Sequence edits in a minibinder designed against a bacterial methyltransferase

Target methyltransferase: MPEISLYQAHARSGLRRLVGDDGPSPYWAFGWAGGTVLARYILDHPQVVRGRRVLDLGTGSGIVAIAAFKAGAASVTAVDIDPLAAIAAGLNTEANGVLFDIQTTDYLDGSPPDCDVMTVGDVFFDAELAVRVEAFLTHCQVAGIEVLVGDPGRKPLPLHNLDEVAGYDVPDFGQPGVVPAKVYRFRSAAS

Starting minibinder, 64 residues: MSEKERKKLIELLEAQYEKYGGVVLVIKNYKETYEVIKEDLGDKYEIKMIEEGDFISFRLKRKR

Predicted starting complex, target first:
């Protein structure tokens, strides 16, 4: 991603050893394929966000939100419940000369936000979380929000509600080289 | 590096250290970043820059 500079951990950097297997995961420090593929798609197809209000759910490093801003979104809100992710995303906005709202609100318990496009990069990594996210995205899609998902095919990914729109080979934390990852449009069975 | 980026970098490094007992980053402009970290945190931390393959990391250890 030559367009975007990030402060991130590398698999061989020792960060995993510092936190141990029992400690909280600093997922915001890692390069995940779902966020990377979605950011690549947005930069290649800026019309999907240009002039639109974008909310980036589970922003992590902020890579997708930064891509949406650079692609000409009318506004961007980046959301992650981890306060360290919010700090890291804020640092990454400064590194890229961009500025947008960063929140730690847990949107999964609330009503659909007031936005035109919701971006969701690599959030389907846990089965219980995936159920909550899918229910929330269904409410958002029914409310008229266009939902874009980036994911390398994690097991909890709800493929039956996803229409593939693009595919790329991208790096993924913990994997050698690149992995195939895809961008989807979310569509519930009721749509 | 802008003053805003500098302040946010220091905030992240200290928050990470407090939570995990250490700091590891991979960055593009590592020489400038190293000088900023030494200048702003060098009184409080011993700072090592570690090169390994294609990446640079920084390790901080609080001074007594």
């Amino acid at each position: 991603m030559p367009e975007i500079s990030l402060y991130q951990a590398h698999a061989r950097s020792g960060l995993r050893r510092l936190v141990g297997d029992d400690g909280p995961s600093p997922y915001w420090a890692f390069g995940w394929a779902g966020g990377t593929v979605l950011a690549r798609y947005i930069l290649d197809h800026p019309q999907v966000v240009r002039g639109r209000r974008v909310l980036d759910l589970g922003t992590g490093s902020g890579i997708v939100a930064i891509a949406a801003f650079k692609a000409g979104a009318a506004s961007v809100t980046a959301v992650d419940i981890d306060p360290l992710a919010a700090i890291a995303a804020g640092l990454n906005t400064e590194a890229n000369g961009v500025l947008f709202d960063i929140q730690t609100t847990d949107y999964l318990d609330g009503s659909p936000p007031d936005c035109d496009v919701m971006t969701v990069g690599d959030v389907f990594f846990d089965a219980e979380l995936a159920v909550r996210v899918e229910a929330f995205l269904t409410h958002c899609q029914v409310a008229g929000i266009e939902v874009l998902v980036g994911d390398p095919g994690r097991k909890p990914l709800p493929l039956h509600n996803l229409d593939e729109v693009a595919g790329y080979d991208v790096p993924d934390f913990g994997q050698p080289g690149v992995v195939p990852a895809k961008v989807y449009r979310f569509r519930s069975a009721a749509s | 590096m802008s003053e805003k980026e500098r302040k946010k970098l220091i905030e992240l490094l200290e928050a990470q250290y407090e939570k995990y007992g250490g700091v590891v980053l991979v960055i593009k402009n590592y020489k400038e970043t190293y000088e900023v970290i030494k200048e702003d945190l060098g009184d409080k931390y011993e700072i090592k820059m570690i090169e390994e393959g294609d990446f640079i990391s920084f390790r901080l250890k609080r001074k007594r």

The site comprised a target strand (L6 to A11), a helical face running from L84 to A95, and nearby residues. At the start, the binder's first helix lay against this surface, with its E5 hydrogen-bonded to target Y7 and its K8, L9 and L12 set against the helical face. All structures and binding effects were computed rather than measured, and could be mistaken. Each mutant was made from the best design so far, termed the baseline. Edited positions always belong to the binder.

(1) The edits were E to D at position 5, L to I at position 9 and R to V at position 59. Predicted binding decreased, and the baseline was kept. In the first helix, E5 had contacted target Y7, E94 and A95, and L9 had rested on target Y7 and L91, while R59 in the third strand had no stable partner. The mutant could not be placed reliably. A shorter acid or a β-branched side chain may have fitted the helix poorly, but the effects were not separated.

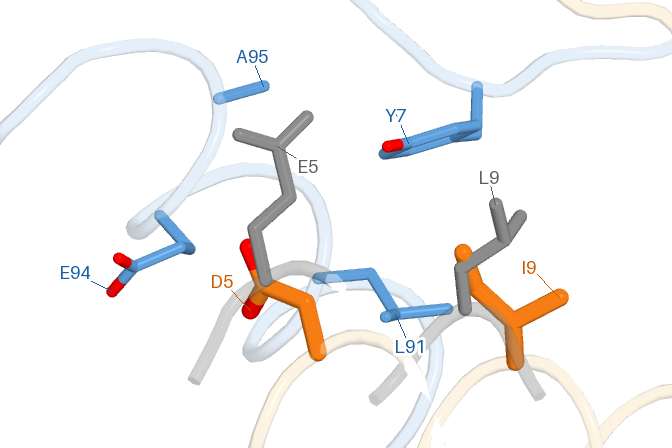
Binder edits E5D and L9I with target Y7, L91, E94 and A95, showing old side chains in gray, new ones in orange and target residues in blue. Here and below, any dashes link polar atoms that lie close in one sampled model; the text follows the consensus of the predictions, so the two can differ.

(2) Engineered into the baseline, K to P at position 28 roughly preserved predicted binding and was not carried forward. The lysine in this loop had made no lasting contact, whereas proline lay against target Y7. That added contact was evidently insufficient alone.

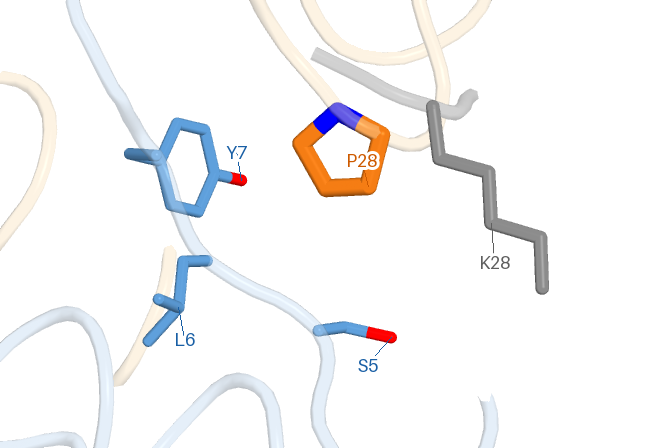
Binder edit K28P with target S5, L6 and Y7.

(3) With Q to M at position 16, binding was expected to be far stronger, and this mutant became the baseline. Glutamine in the first helix had only grazed target L15, W28 and L84. Methionine settled against target A9, H10, A11 and L84, suggesting that a flexible nonpolar chain suited the space between strand and helix. The binder shifted: its L12 reached target A9, its Y20 reached target A11, and its G22 formed a backbone hydrogen bond with target R12, although its F55 left target H10.

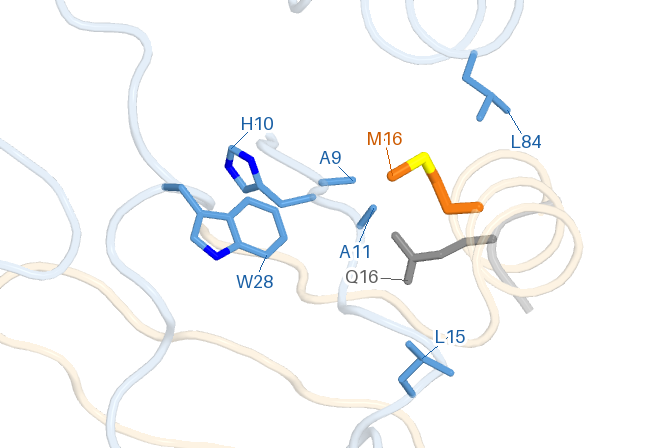
Binder edit Q16M with target A9, H10, A11, L15, W28 and L84.

(4) For Y to W at position 20 with F to Y at position 55, the predicted consequence was a large loss of binding, and neither edit was kept. Position 20, in the first helix, exchanged target A11 for V19, P26 and W28 while retaining L84. Position 55, in the third strand, moved from target F173 to H10. In the altered pose, binder M16 lost target A9 and H10, and binder L12 lost target A9. The larger indole may have displaced the helix, though neither edit was tested alone.

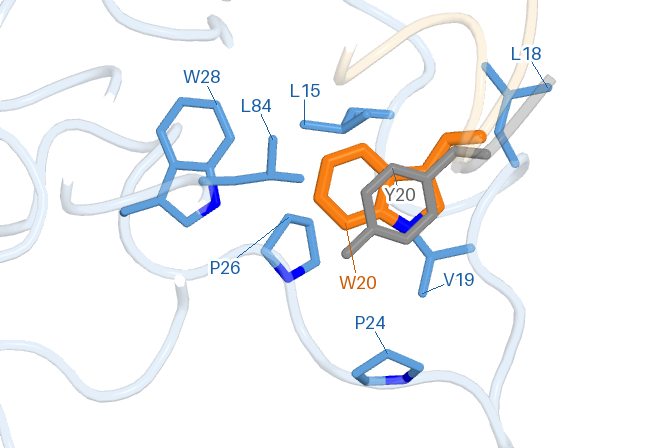
Binder edit Y20W, with the old binder overlaid on the new pose, beside target L15, L18, V19, P24, P26, W28 and L84.

(5) Relative to the baseline, Y to V at position 20 with E to H at position 52 made the modelled interaction far weaker, and both were discarded. Y20 had touched target A11 and L84, and E52 in the second strand had hydrogen-bonded to target S25. No dependable pose emerged, so valine's short reach and the removal of the acid remained only possible causes.

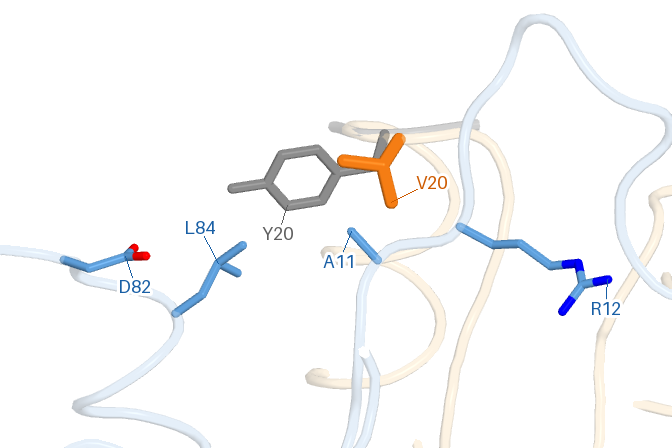
Binder edit Y20V, with the mutant overlaid on the earlier pose, beside target A11, R12, D82 and L84.

(6) The computed change for E to R at position 5 was a decrease in binding, so glutamate stayed. Arginine still lay against target Y7, E94 and A95 and added a salt bridge to E94, but the hydrogen bond to Y7 disappeared. Binder M1 and S2 gained contacts with target Y7 and E94, respectively, while binder K8 lost target E94 and binder K19 lost target L84. The new charge pair apparently did not compensate for what was lost.

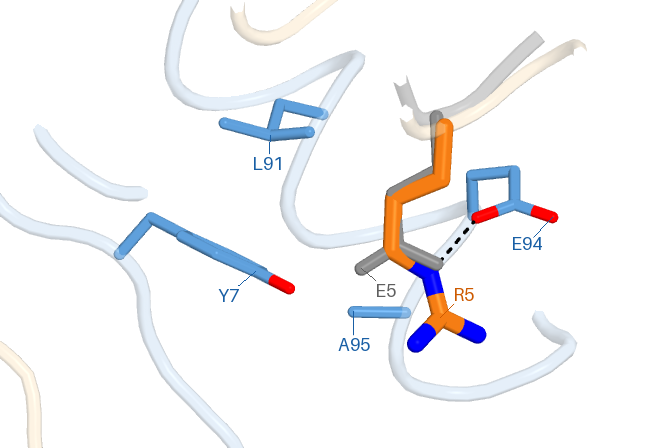
Binder edit E5R with target Y7, L91, E94 and A95.

(7) Introducing G to I at position 21 greatly loosened predicted binding, and the edit was dropped. Neither residue in this loop contacted the target consistently, yet the binder moved. Its M16 traded target A9 and H10 for L15, and its L12 lost target A9. Glycine permits backbone angles that isoleucine disfavors, so the effect probably arose through the shape of the turn.

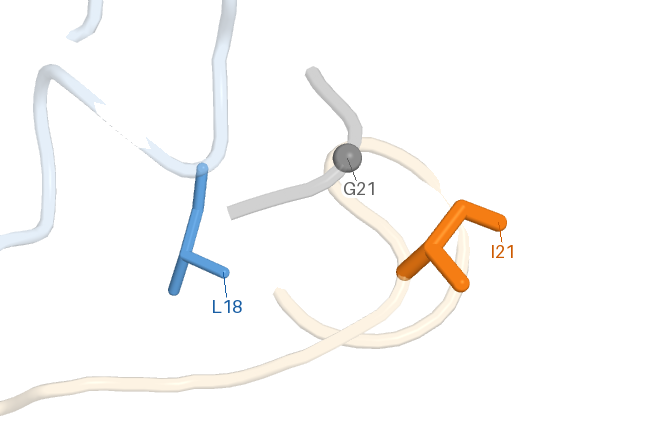
Binder edit G21I with target L18.

(8) For the mutant with E to W at position 5, expected binding was far weaker than that of the baseline, which was retained. No reliable complex was obtained. The bulky indole may have been unable to fit among target Y7, E94 and A95 or to replace glutamate's hydrogen bond.

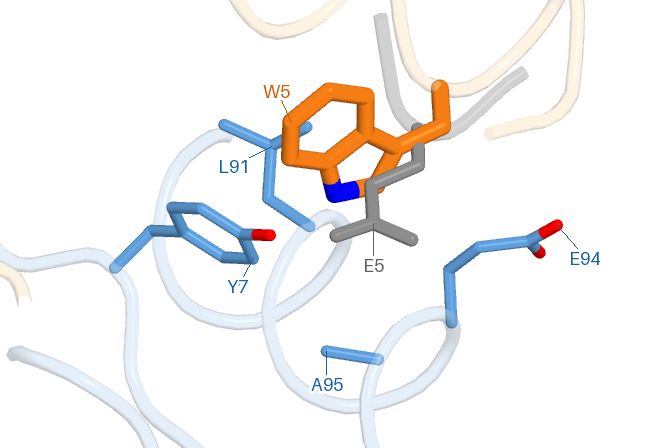
Binder edit E5W with target Y7, L91, E94 and A95.

(9) The edits were V to E at position 26, I to P at position 27 and K to P at position 28. The predicted consequence was a large gain in binding, and all three entered the baseline. Position 26, in the first strand, kept its backbone hydrogen bond with target Q8 and now reached target F173. In the following loop, P27 maintained isoleucine's contact with target Y7, and P28 lay across target S5, L6 and Y7. Consecutive prolines may have stiffened the loop in a complementary shape. P28 alone had been neutral on an earlier baseline, and no single edit could be credited here.

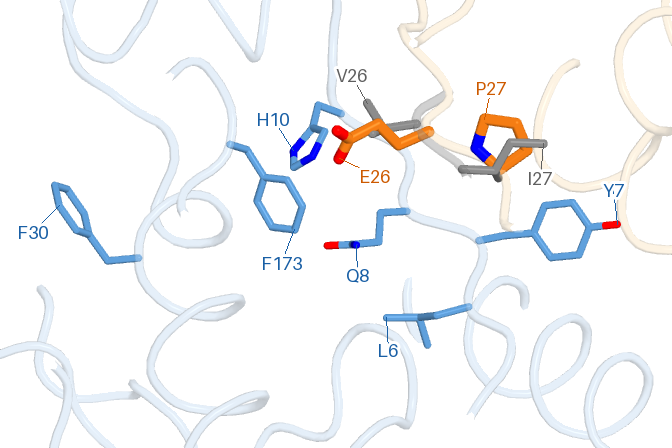
Binder edits V26E and I27P with target L6, Y7, Q8, H10, F30 and F173.

(10) Compared with the baseline, K to H at position 8 with E to D at position 26 made the computed interaction far weaker, and neither was retained. Histidine in the first helix kept lysine's contacts with target G90, L91 and E94. Aspartate kept the backbone bond to target Q8 but no longer touched target F173. The pose changed, and binder M16 lost target A9, H10 and L84, which may have mattered more than either local difference.

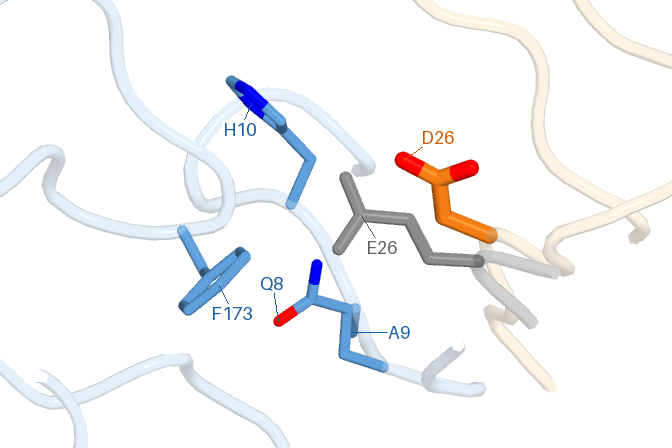
Binder edit E26D with target Q8, A9, H10 and F173.

(11) For E to F at position 5 with L to W at position 9, the predicted change was a large decrease in binding, leaving the baseline as it was. Both original residues had engaged target Y7, with L9 also touching target L91. The mutant had no trustworthy pose. Crowding around Y7 was plausible, and phenylalanine could not supply glutamate's hydrogen bond.

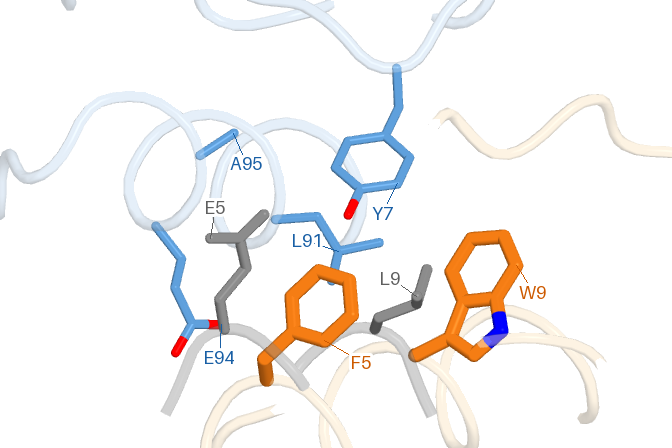
Binder edits E5F and L9W with target Y7, L91, E94 and A95.

(12) Placed in the baseline, L to T at position 12 sharply weakened modelled binding and was rejected. Leucine in the first helix had covered target I87 and A88, whereas threonine touched I87 and L91. Binder M16 lost target H10, binder V24 lost its backbone hydrogen bond to the same residue, and binder E5 no longer rested against target Y7. A smaller, polar residue with less preference for helices probably seated the binder less well on this nonpolar patch.

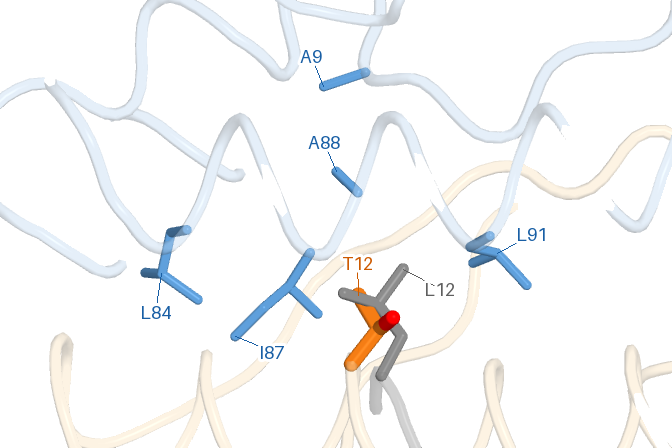
Binder edit L12T with target A9, L84, I87, A88 and L91.

(13) With Y to F at position 20 and E to S at position 26, binding was expected to be on par with the baseline, which remained unchanged. Phenylalanine preserved the contacts with target A11 and L84. Serine kept the backbone bond to target Q8 but lost target F173, while binder V24 gained packing against target H10. Neither the tyrosine hydroxyl nor the F173 contact therefore appeared essential.

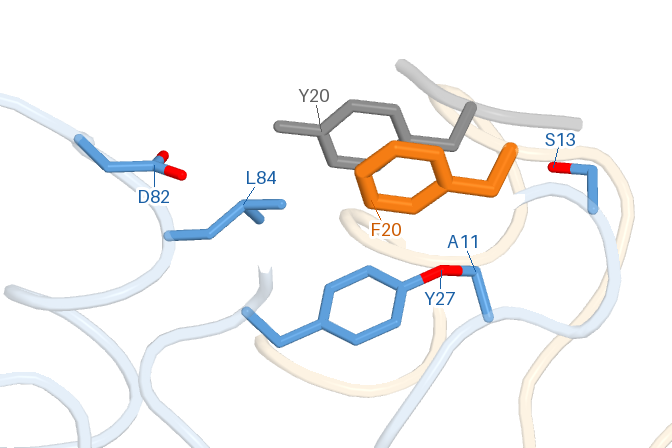
Binder edit Y20F with target A11, S13, Y27, D82 and L84.

(14) The edits S to A at position 57 and F to I at position 58 brought a predicted gain in binding, and the mutant became the baseline. Neither third-strand position had a persistent target contact before or after. Elsewhere, binder E26 gained a hydrogen bond to target H10. Altered packing within the binder was a possible cause, but the contacts did not establish one.

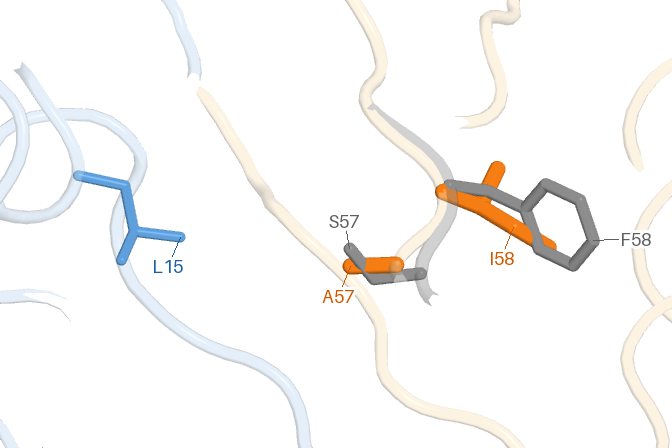
Binder edits S57A and F58I with target L15.

(15) Relative to the baseline, K to W at position 8, G to W at position 22 and T to F at position 33 made the predicted interaction far weaker, and none was kept. W8 added target I87 to lysine's contacts. W22, in the loop, replaced the backbone bond to target R12 with packing against target L15, V19 and P26. F33, in the second helix, rested on target Y7, which threonine had only brushed. However, binder L12 lost target A9, and binder M16 lost target A9 and H10. The added aromatic contacts apparently came at the expense of the central fit.

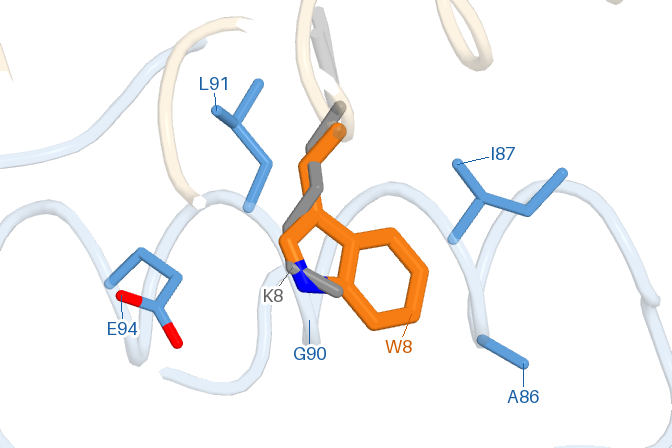
Binder edit K8W with target A86, I87, G90, L91 and E94.

The best design was mutant 14, which carried Q16M, V26E, I27P, K28P, S57A and F58I. Its interface was modelled with confidence, and its predicted binding was far stronger than that of the starting design.

Final sequence: MSEKERKKLIELLEAMYEKYGGVVLEPPNYKETYEVIKEDLGDKYEIKMIEEGDFIAIRLKRKR

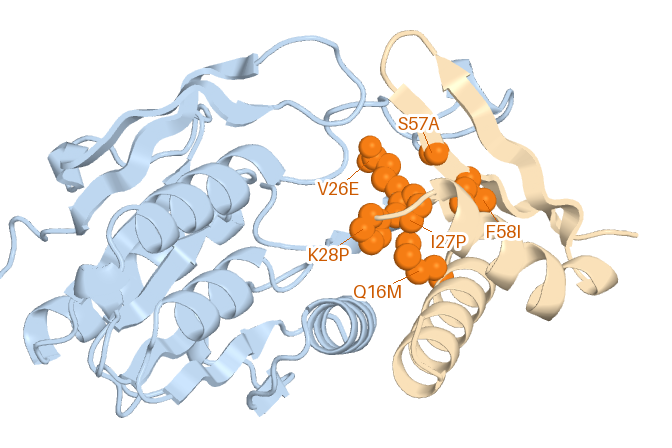
The final complex, with the target in pale blue, the binder in pale orange and side chains differing from the start as orange spheres.

Overall, the predictions favored a binder that combined helix packing with strand pairing. On the binder helix, they favored glutamate at position 5 to hydrogen-bond with target Y7, leucine at 12 against target I87 and A88, and methionine at 16 between target A9, H10 and L84. K8 and L9 covered target L91, and either tyrosine or phenylalanine served at 20. The backbones of binder G22, V24 and E26 paired with target R12, H10 and Q8, respectively, followed by prolines at 27 and 28 against target Y7. Alanine at 57 and isoleucine at 58 were favored as a pair, without contacting the target.

The predictions disfavored replacing binder E5, putting a small polar residue at 12, and putting a branched one in place of G21. Every mutant that introduced tryptophan fared far worse, though most carried other edits too. A recurring feature of large predicted losses was the separation of binder M16 from the target strand, even when new contacts formed elsewhere.